# Fitting a helical minibinder to a Streptomyces beta/gamma crystallin

A tryptophan on a beta strand is the landmark of this site on a Streptomyces beta/gamma crystallin. Other aromatic residues and polar loops lie around it, and the site extends onto an alanine-rich helical segment. The starting binder was an 89-residue, three-helix miniprotein. Every structure and binding effect described here came from computation, not experiment.

Target sequence: MNIRRKLAAAAMTAGLVAGGVAMAGPADATVTWVGCPVKPGYIQVNSNTHPPFCYTGSGEGWANIDSTTSVQSAGPWGHIVDLHSGVRYAYGSYTTTSMPYVWTDRVDLFQ

Starting binder: QNEIDSNEELEELFDEIRILLRDLKFLAQSLGSEEGRKALSALGQSHWALYEYYKENEDDEEGRKEIGKALDVLKKAVKIVIEILEAAQ

Predicted starting complex, target first:
Amino acid sequence: MNIRRKLAAAAMTAGLVAGGVAMAGPADATVTWVGCPVKPGYIQVNSNTHPPFCYTGSGEGWANIDSTTSVQSAGPWGHIVDLHSGVRYAYGSYTTTSMPYVWTDRVDLFQ
Amino acid sequence: QNEIDSNEELEELFDEIRILLRDLKFLAQSLGSEEGRKALSALGQSHWALYEYYKENEDDEEGRKEIGKALDVLKKAVKIVIEILEAAQ
């Protein structure tokens, strides 16, 4: 069995589990974790301890990034949400916005 | 046997899985694995959806029991992805 098929099976199992609990649908899933570096329509979320993570799309998306130092935008504006305090930190279009080393629970993107 | 249904136990399990998912993000990103990113994104969204449901229903004992069962399955799925990605290293 190849690695691709095993990974797809794991993802499908997780989706069935979430769907099996009588839950409201997940948050808007139009934000996608993509490969860096930034391209038009992406943001890059930087950390002082590990490589950056990039996102595109619009809406709200899962991030789970500790020690967030900045958000670099190639178009979108929005917020990151601190896991521990719930505080929303705004970032702006076409700029790099410093962040106070928070654990980013989720990001939102407005194109 | 191991029904996880107290608020304290569930919060601990949510946190445990959150940390596993964080570490797997680094592994998937460092390997450049698009399939790893997709699998992990689905697992992370499931974790997020379960936590939102838990917070909306944290006083519902039957709801907590169902969430505990779902988290056990999610944790097993996360461990499978760990094994796959580590074998690819």
């Amino acid at each position: 069995m190849n690695i691709r098929r095993k990974l797809a099976a794991a993802a499908m199992t997780a989706g069935l589990v979430a769907g099996g609990v009588a839950m409201a649908g997940p948050a808007d899933a139009t934000v996608t974790w993509v490969g860096c570096p930034v391209k038009p329509g992406y943001i890059q979320v930087n950390s002082n301890t590990h490589p950056p993570f990039c996102y595109t799309g619009s809406g709200e998306g899962w991030a789970n990034i500790d020690s967030t130092t900045s958000v670099q935008s190639a178009g979108p504006w929005g917020h990151i949400v601190d896991l521990h305090s719930g505080v929303r930190y705004a970032y702006g279009s076409y700029t790099t916005t410093s962040m106070p080393y928070v654990w980013t629970d989720r990001v939102d993107l407005f194109q | 046997q191991n029904e996880i249904d107290s608020n304290e136990e569930l919060e601990e399990l949510f946190d445990e899985i959150r940390i596993l998912l964080r570490d797997l993000k680094f592994l998937a990103q460092s390997l450049g694995s698009e399939e790893g990113r997709k699998a992990l994104s689905a697992l992370g969204q499931s974790h997020w959806a379960l936590y939102e449901y838990y917070k909306e229903n944290e006083d519902d004992e039957e709801g907590r029991k169902e969430i505990g069962k779902a988290l056990d399955v999610l944790k097993k799925a996360v461990k499978i992805v760990i094994e796959i990605l580590e074998a690819a290293q």

Each variant was built from the best design so far and compared with it.

## R37L and I84Q

When R37L and I84Q were introduced, predicted binding declined sharply. In the starting design, R37 on helix 2 lay against target W33, and I84 on helix 3 touched target I3, K6 and L7. The variant could not be placed reliably, so neither substitution could be blamed individually.

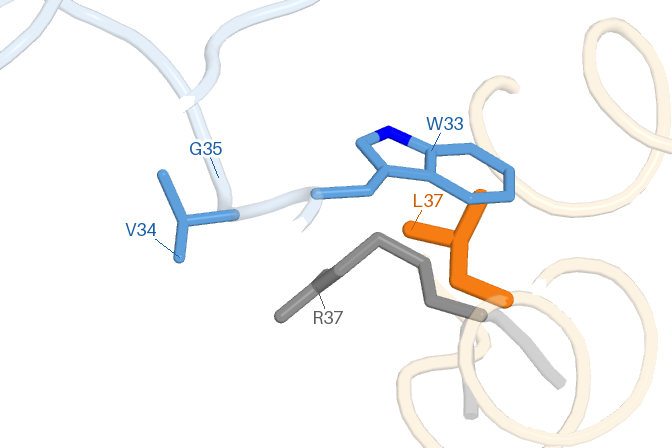
R37L near target W33, V34 and G35, with the variant laid onto the earlier pose (old side chain gray, new one orange, target residues blue). Dashes in these pictures mark polar contacts in a single prediction; the text follows the consensus of the predictions, so the two can differ.

## L40F and S46Y

Given L40F and S46Y on helix 2, the variant was expected to fall far short of the starting design. L40 had touched target W33, and S46 target A14. No dependable binding geometry emerged. Two aromatic rings may have been too bulky for this face.

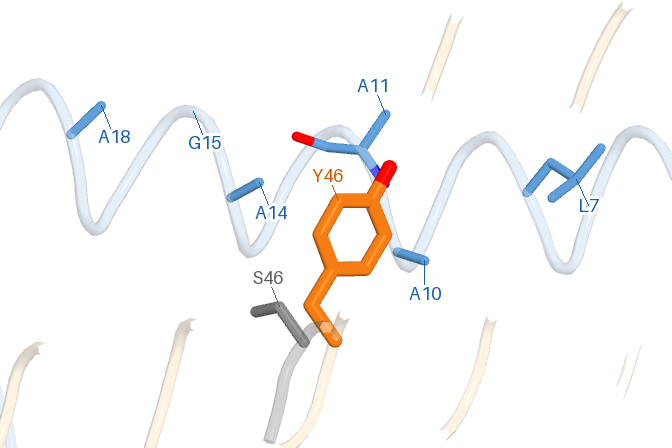
S46Y with target L7, A10, A11, A14, G15 and A18.

## L43M

For L43M, predicted binding improved, and this became the best design so far. L43 on helix 2 had only grazed target A10 and A14, and the methionine had no consistent target contact. Methionine is a more flexible hydrophobic residue, but the contacts did not explain the gain.

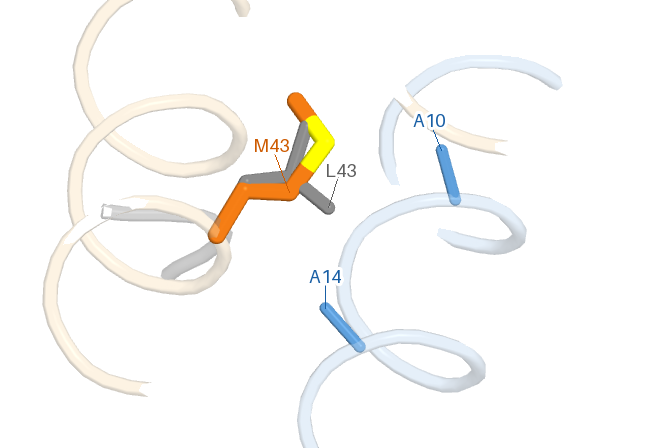
L43M beside target A10 and A14.

## R22I and G36Q

Adding R22I and G36Q weakened modelled binding greatly. R22 on helix 1 had rested against target D66 and W103, forming a salt bridge with D66. Isoleucine touched both, plus target N64, but could offer the carboxylate no polar partner, a plausible cost. Position 36 made no lasting target contact before or after, and binder L40 lost target W33.

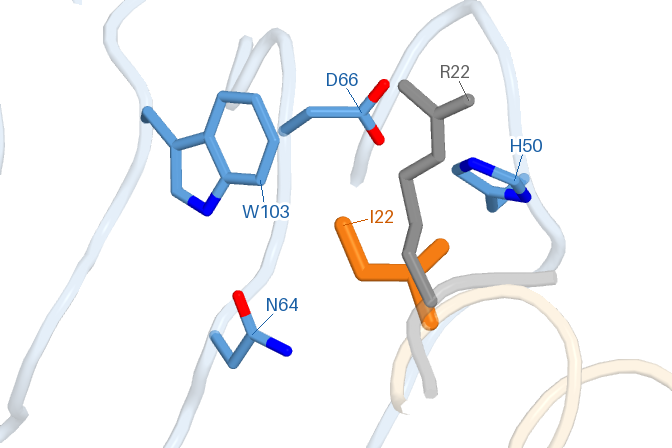
R22I among target H50, N64, D66 and W103.

## K25N and W48L

With K25N and W48L, the variant was expected to bind far less well than the best design so far. K25 on helix 1 had lain against target W33, F53 and W62 while hydrogen bonding to target Y55 and the A63 backbone. W48 on helix 2 had covered target E60, G61, W62 and R106. The new complex was too uncertain to read, though asparagine seemed too short to do lysine's job.

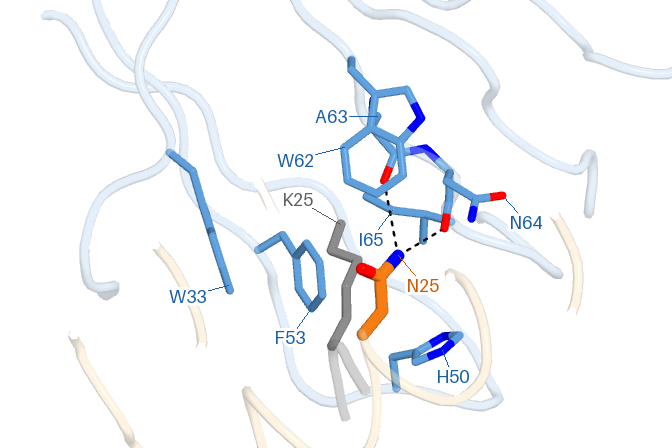
K25N with target W33, H50, F53, W62, A63, N64 and I65.

## R37I and A39V

For R37I with A39V, predicted binding deteriorated severely. R37 had contacted target W33 and V34, while A39 had just brushed target L7 and A11. Both new residues were beta-branched, which helices tend to disfavor, but without a trustworthy pose the cause stayed open.

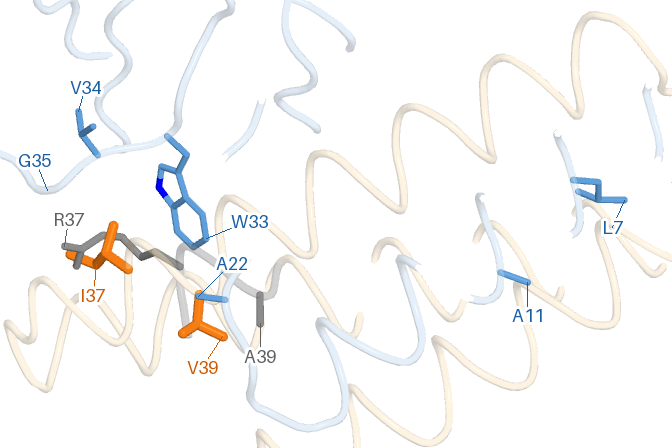
R37I and A39V with target L7, A11, A22, W33, V34 and G35.

## W48L and E52D

When W48L and E52D were introduced on helix 2, predicted binding improved, and both were carried forward. Leucine gave up the tryptophan's contacts with target E60 and G61 but kept W62 and R106. E52 had lacked a steady partner, whereas the shorter aspartate formed a salt bridge with target R106. Binder Q45 also gained a hydrogen bond to the target W62 backbone, while binder R22 lost its close packing with target D66.

The new polar contacts may have outweighed the lost ring, though neither substitution was tested alone. The result also cast suspicion on K25N in the earlier pairing with W48L.

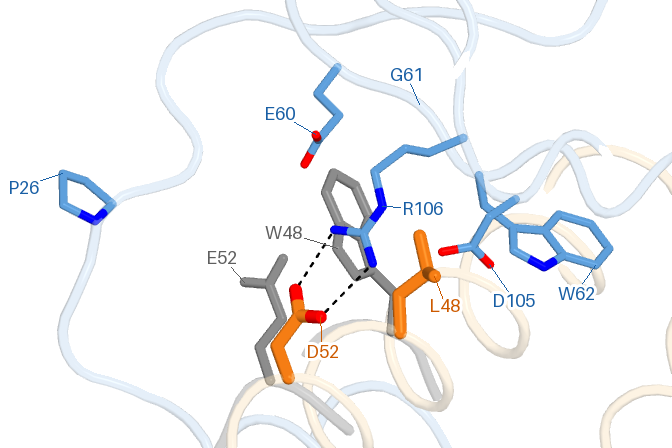
W48L and E52D with target P26, E60, G61, W62, D105 and R106.

## A39F and L40A

Given A39F and L40A, the variant was expected to roughly equal the best design so far, and it was not kept. A39 had touched target L7, but phenylalanine only skimmed target A11. Shortening L40 preserved contact with target W62 and lost W33. The binder shifted, and its Q45 lost the hydrogen bond to the W62 backbone. These losses gave no clue why the result held level.

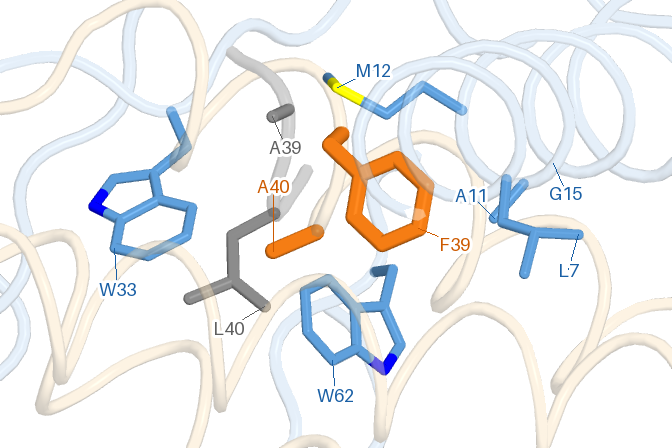
A39F and L40A with target L7, A11, M12, G15, W33 and W62.

## G44V

For G44V alone, modelled binding deteriorated drastically. G44 on helix 2 had made only glancing contact with target W62, and the valine variant had no credible placement. Glycine probably let the helix approach the tryptophan more closely than a branched side chain would allow.

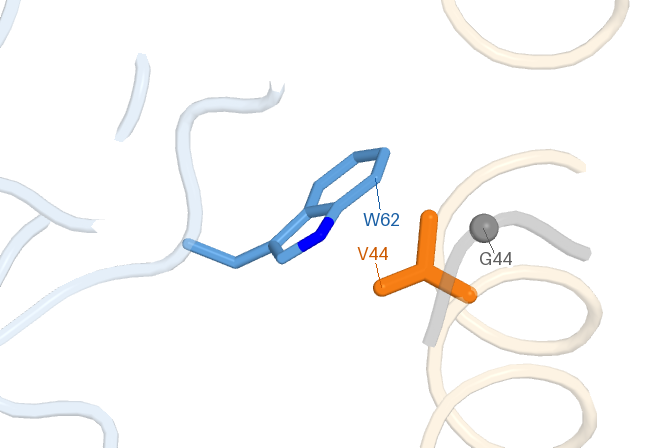
G44V next to target W62.

## I84L

When I84L was introduced, predicted binding held about steady, and isoleucine stayed. I84 had touched target I3, K6 and L7, whereas leucine had no persistent partner. Those helix 3 contacts apparently contributed little.

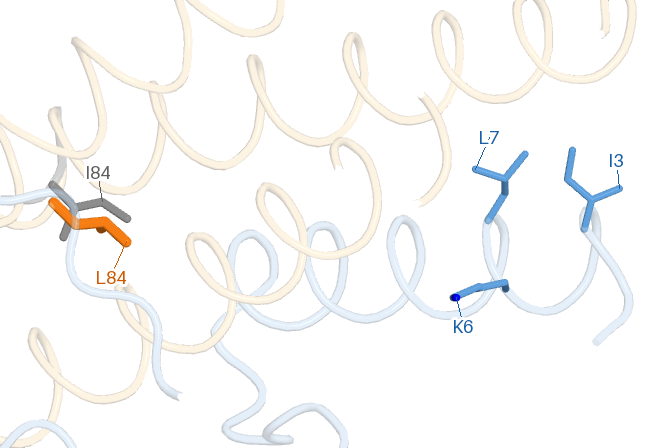
I84L near target I3, K6 and L7.

## R37D and A39L

With R37D and A39L, the variant was expected to fall well below the best design so far. Aspartate kept target W33 but lost V34, and position 39 moved from target L7 to A10 and A11. The pose shifted, with binder F26 trading target F53 for P51. Arginine's length and positive charge may have suited the W33 ring better, although R37 was never changed alone.

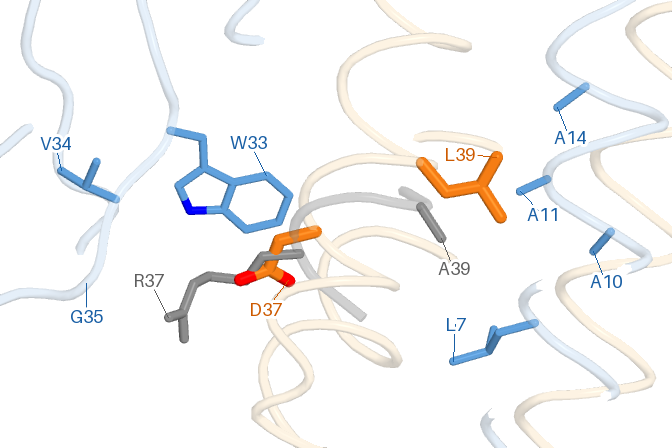
A39L and R37D with target L7, A10, A11, A14, W33, V34 and G35.

## R22F and G44N

For R22F with G44N, predicted binding fell steeply. R22 had paired with target D66 and leaned on W103, and G44 had sat at the edge of target W62. No convincing complex was found. Phenylalanine could not hydrogen bond to D66, and asparagine may have crowded W62, so either could have been responsible.

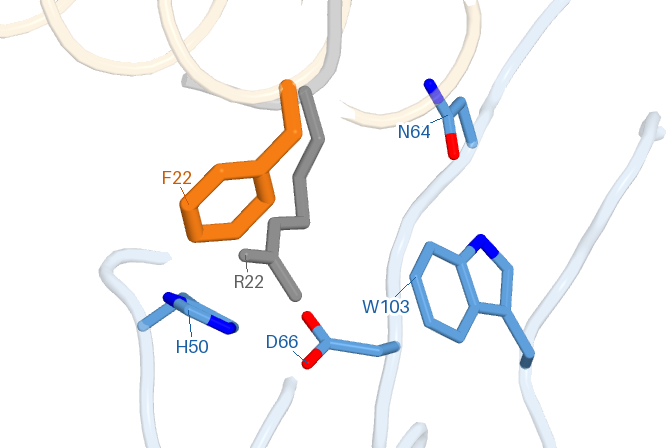
R22F with target H50, N64, D66 and W103, the variant laid onto the earlier pose.

## Q29H and Q45D

Introducing Q29H and Q45D left modelled binding about the same, and neither was retained. Q29 on helix 1 had hydrogen bonded to the target P52 backbone and touched F53, while histidine met target P51 instead. D45 kept the hydrogen bond to the target W62 backbone but lost glutamine's packing there. Binder R22 gained target H50, and binder F26 exchanged target F53 for P51. Gains and losses may have cancelled.

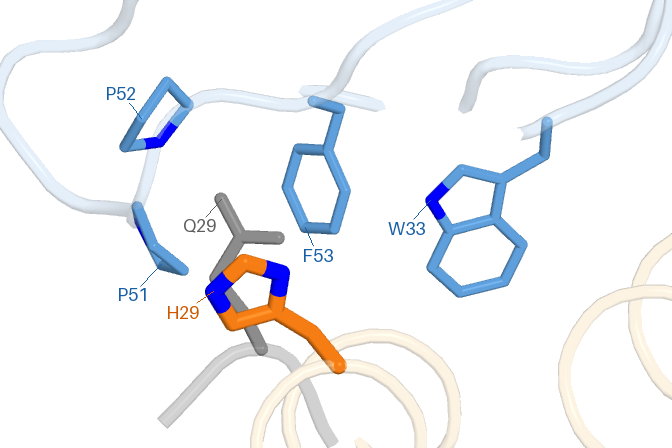
Q29H with target W33, P51, P52 and F53.

## L21E and R22L

Given L21E and R22L on helix 1, the variant was expected to fall far short of the best design so far. Glutamate kept leucine's contact with target W62 and added a hydrogen bond to N64. L22 touched target H50 and D66, losing the salt bridge and W103. Despite new helix 1 contacts elsewhere, binder R37 lost target V34 and binder Q45 lost its backbone hydrogen bond. A charge against W62 and an unpartnered D66 were both plausible penalties.

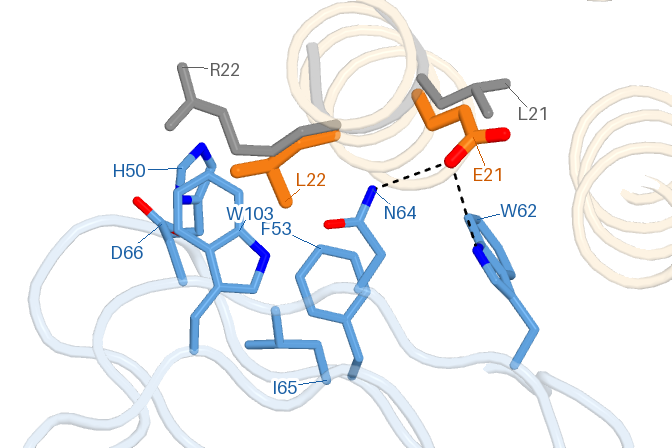
R22L and L21E with target H50, F53, W62, N64, I65, D66 and W103.

## R22H and Q45N

For R22H with Q45N, predicted binding improved, and both were carried forward. Histidine replaced the salt bridge to target D66 with a hydrogen bond, kept W103 and added N64. Asparagine kept the hydrogen bond to the target W62 backbone without glutamine's packing. Binder L74 gained target A14, while binder R18 lost target W103.

Unlike isoleucine, phenylalanine or leucine, histidine still offered D66 a polar partner, which suggested that this mattered more than a full charge. The credit nevertheless belonged to the pair.

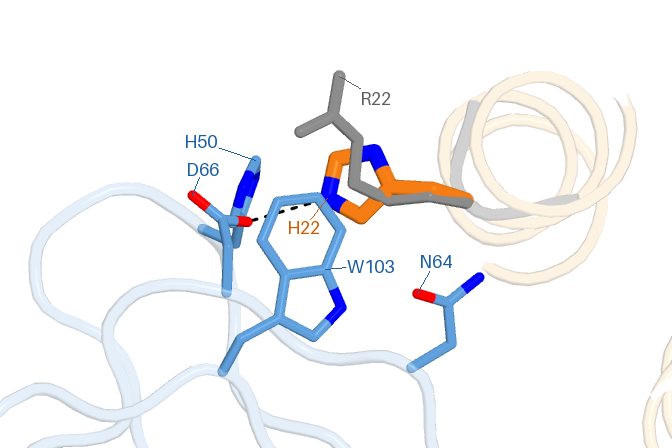
R22H among target H50, N64, D66 and W103.

## K25L and N45I

When K25L and N45I were introduced, predicted binding declined. Leucine kept target W33, F53 and W62 and added N64, but lost lysine's hydrogen bonds to Y55 and the A63 backbone. I45 lost the bond to the target W62 backbone and hardly reached that residue. Binder Q29 gained target P51, while binder I19 and F26 lost target W103 and F53, respectively. Hydrophobic contact apparently could not replace the polar anchors.

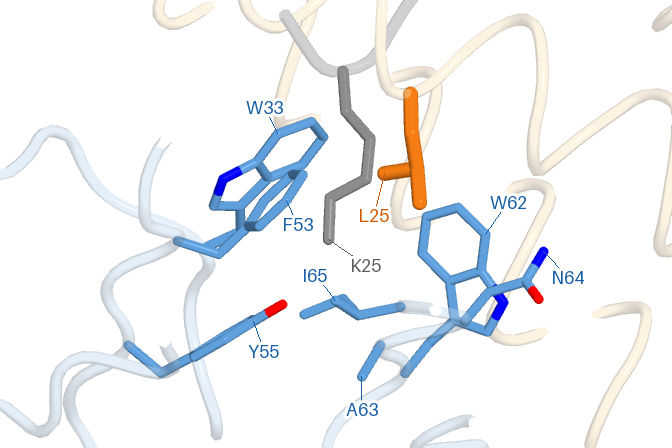
K25L with target W33, F53, Y55, W62, A63, N64 and I65.

## R18F and M43S

With R18F and M43S, the variant was expected to bind less well than the best design so far. F18 on helix 1 kept the backbone hydrogen bond with target N64 and the contact with L83, and added packing against N64 and W103. M43 had by then settled against target V17, a contact serine lost. Binder K25 gained target I65, and binder I19 lost target W103. Removing methionine's hydrophobic bulk may have outweighed the added aromatic contact.

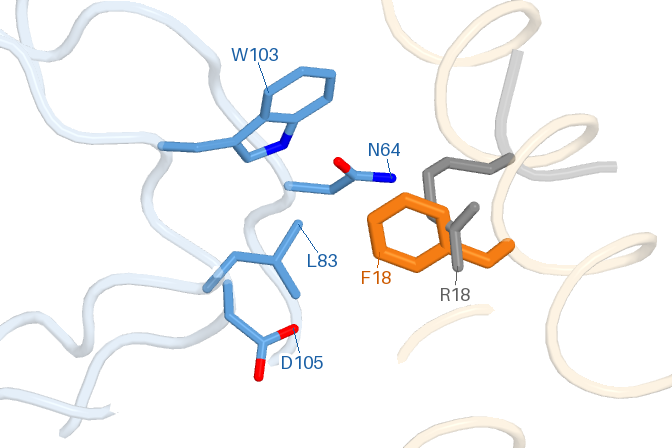
R18F with target N64, L83, W103 and D105.

## The best design

The overall best design carried R22H, L43M, Q45N, W48L and E52D. It was predicted to bind far better than the start, with a confidently modelled interface.

Final binder: QNEIDSNEELEELFDEIRILLHDLKFLAQSLGSEEGRKALSAMGNSHLALYDYYKENEDDEEGRKEIGKALDVLKKAVKIVIEILEAAQ

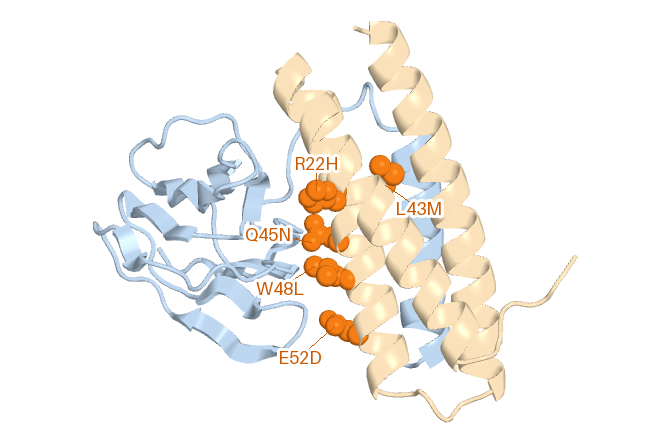
The whole final complex, with the target pale blue, the binder pale orange and side chains that differ from the start as orange spheres.

## What this target wants from a binder

The predictions favored a binder built around target W62, with leucines at 21, 40 and 48 against it and glycine at 44 leaving room. Position 45 did best with a polar residue that could hydrogen bond to the W62 backbone. Lysine suited position 25, laying its long chain against target W33, F53 and W62 while reaching Y55 and the A63 backbone.

Around that core, the models favored a hydrogen-bond donor at 22 for target D66, arginine at 37 along target W33, and aspartate at 52 for target R106, even with the like-charged target E60 nearby. Methionine was preferred to leucine at 43. Contacts with the target's helical segment changed considerably between designs and were a less certain guide.

The predictions argued against valine at 44 most directly. Paired substitutions also argued against asparagine there, purely hydrophobic residues at 22, 25 or 45, and replacing R37.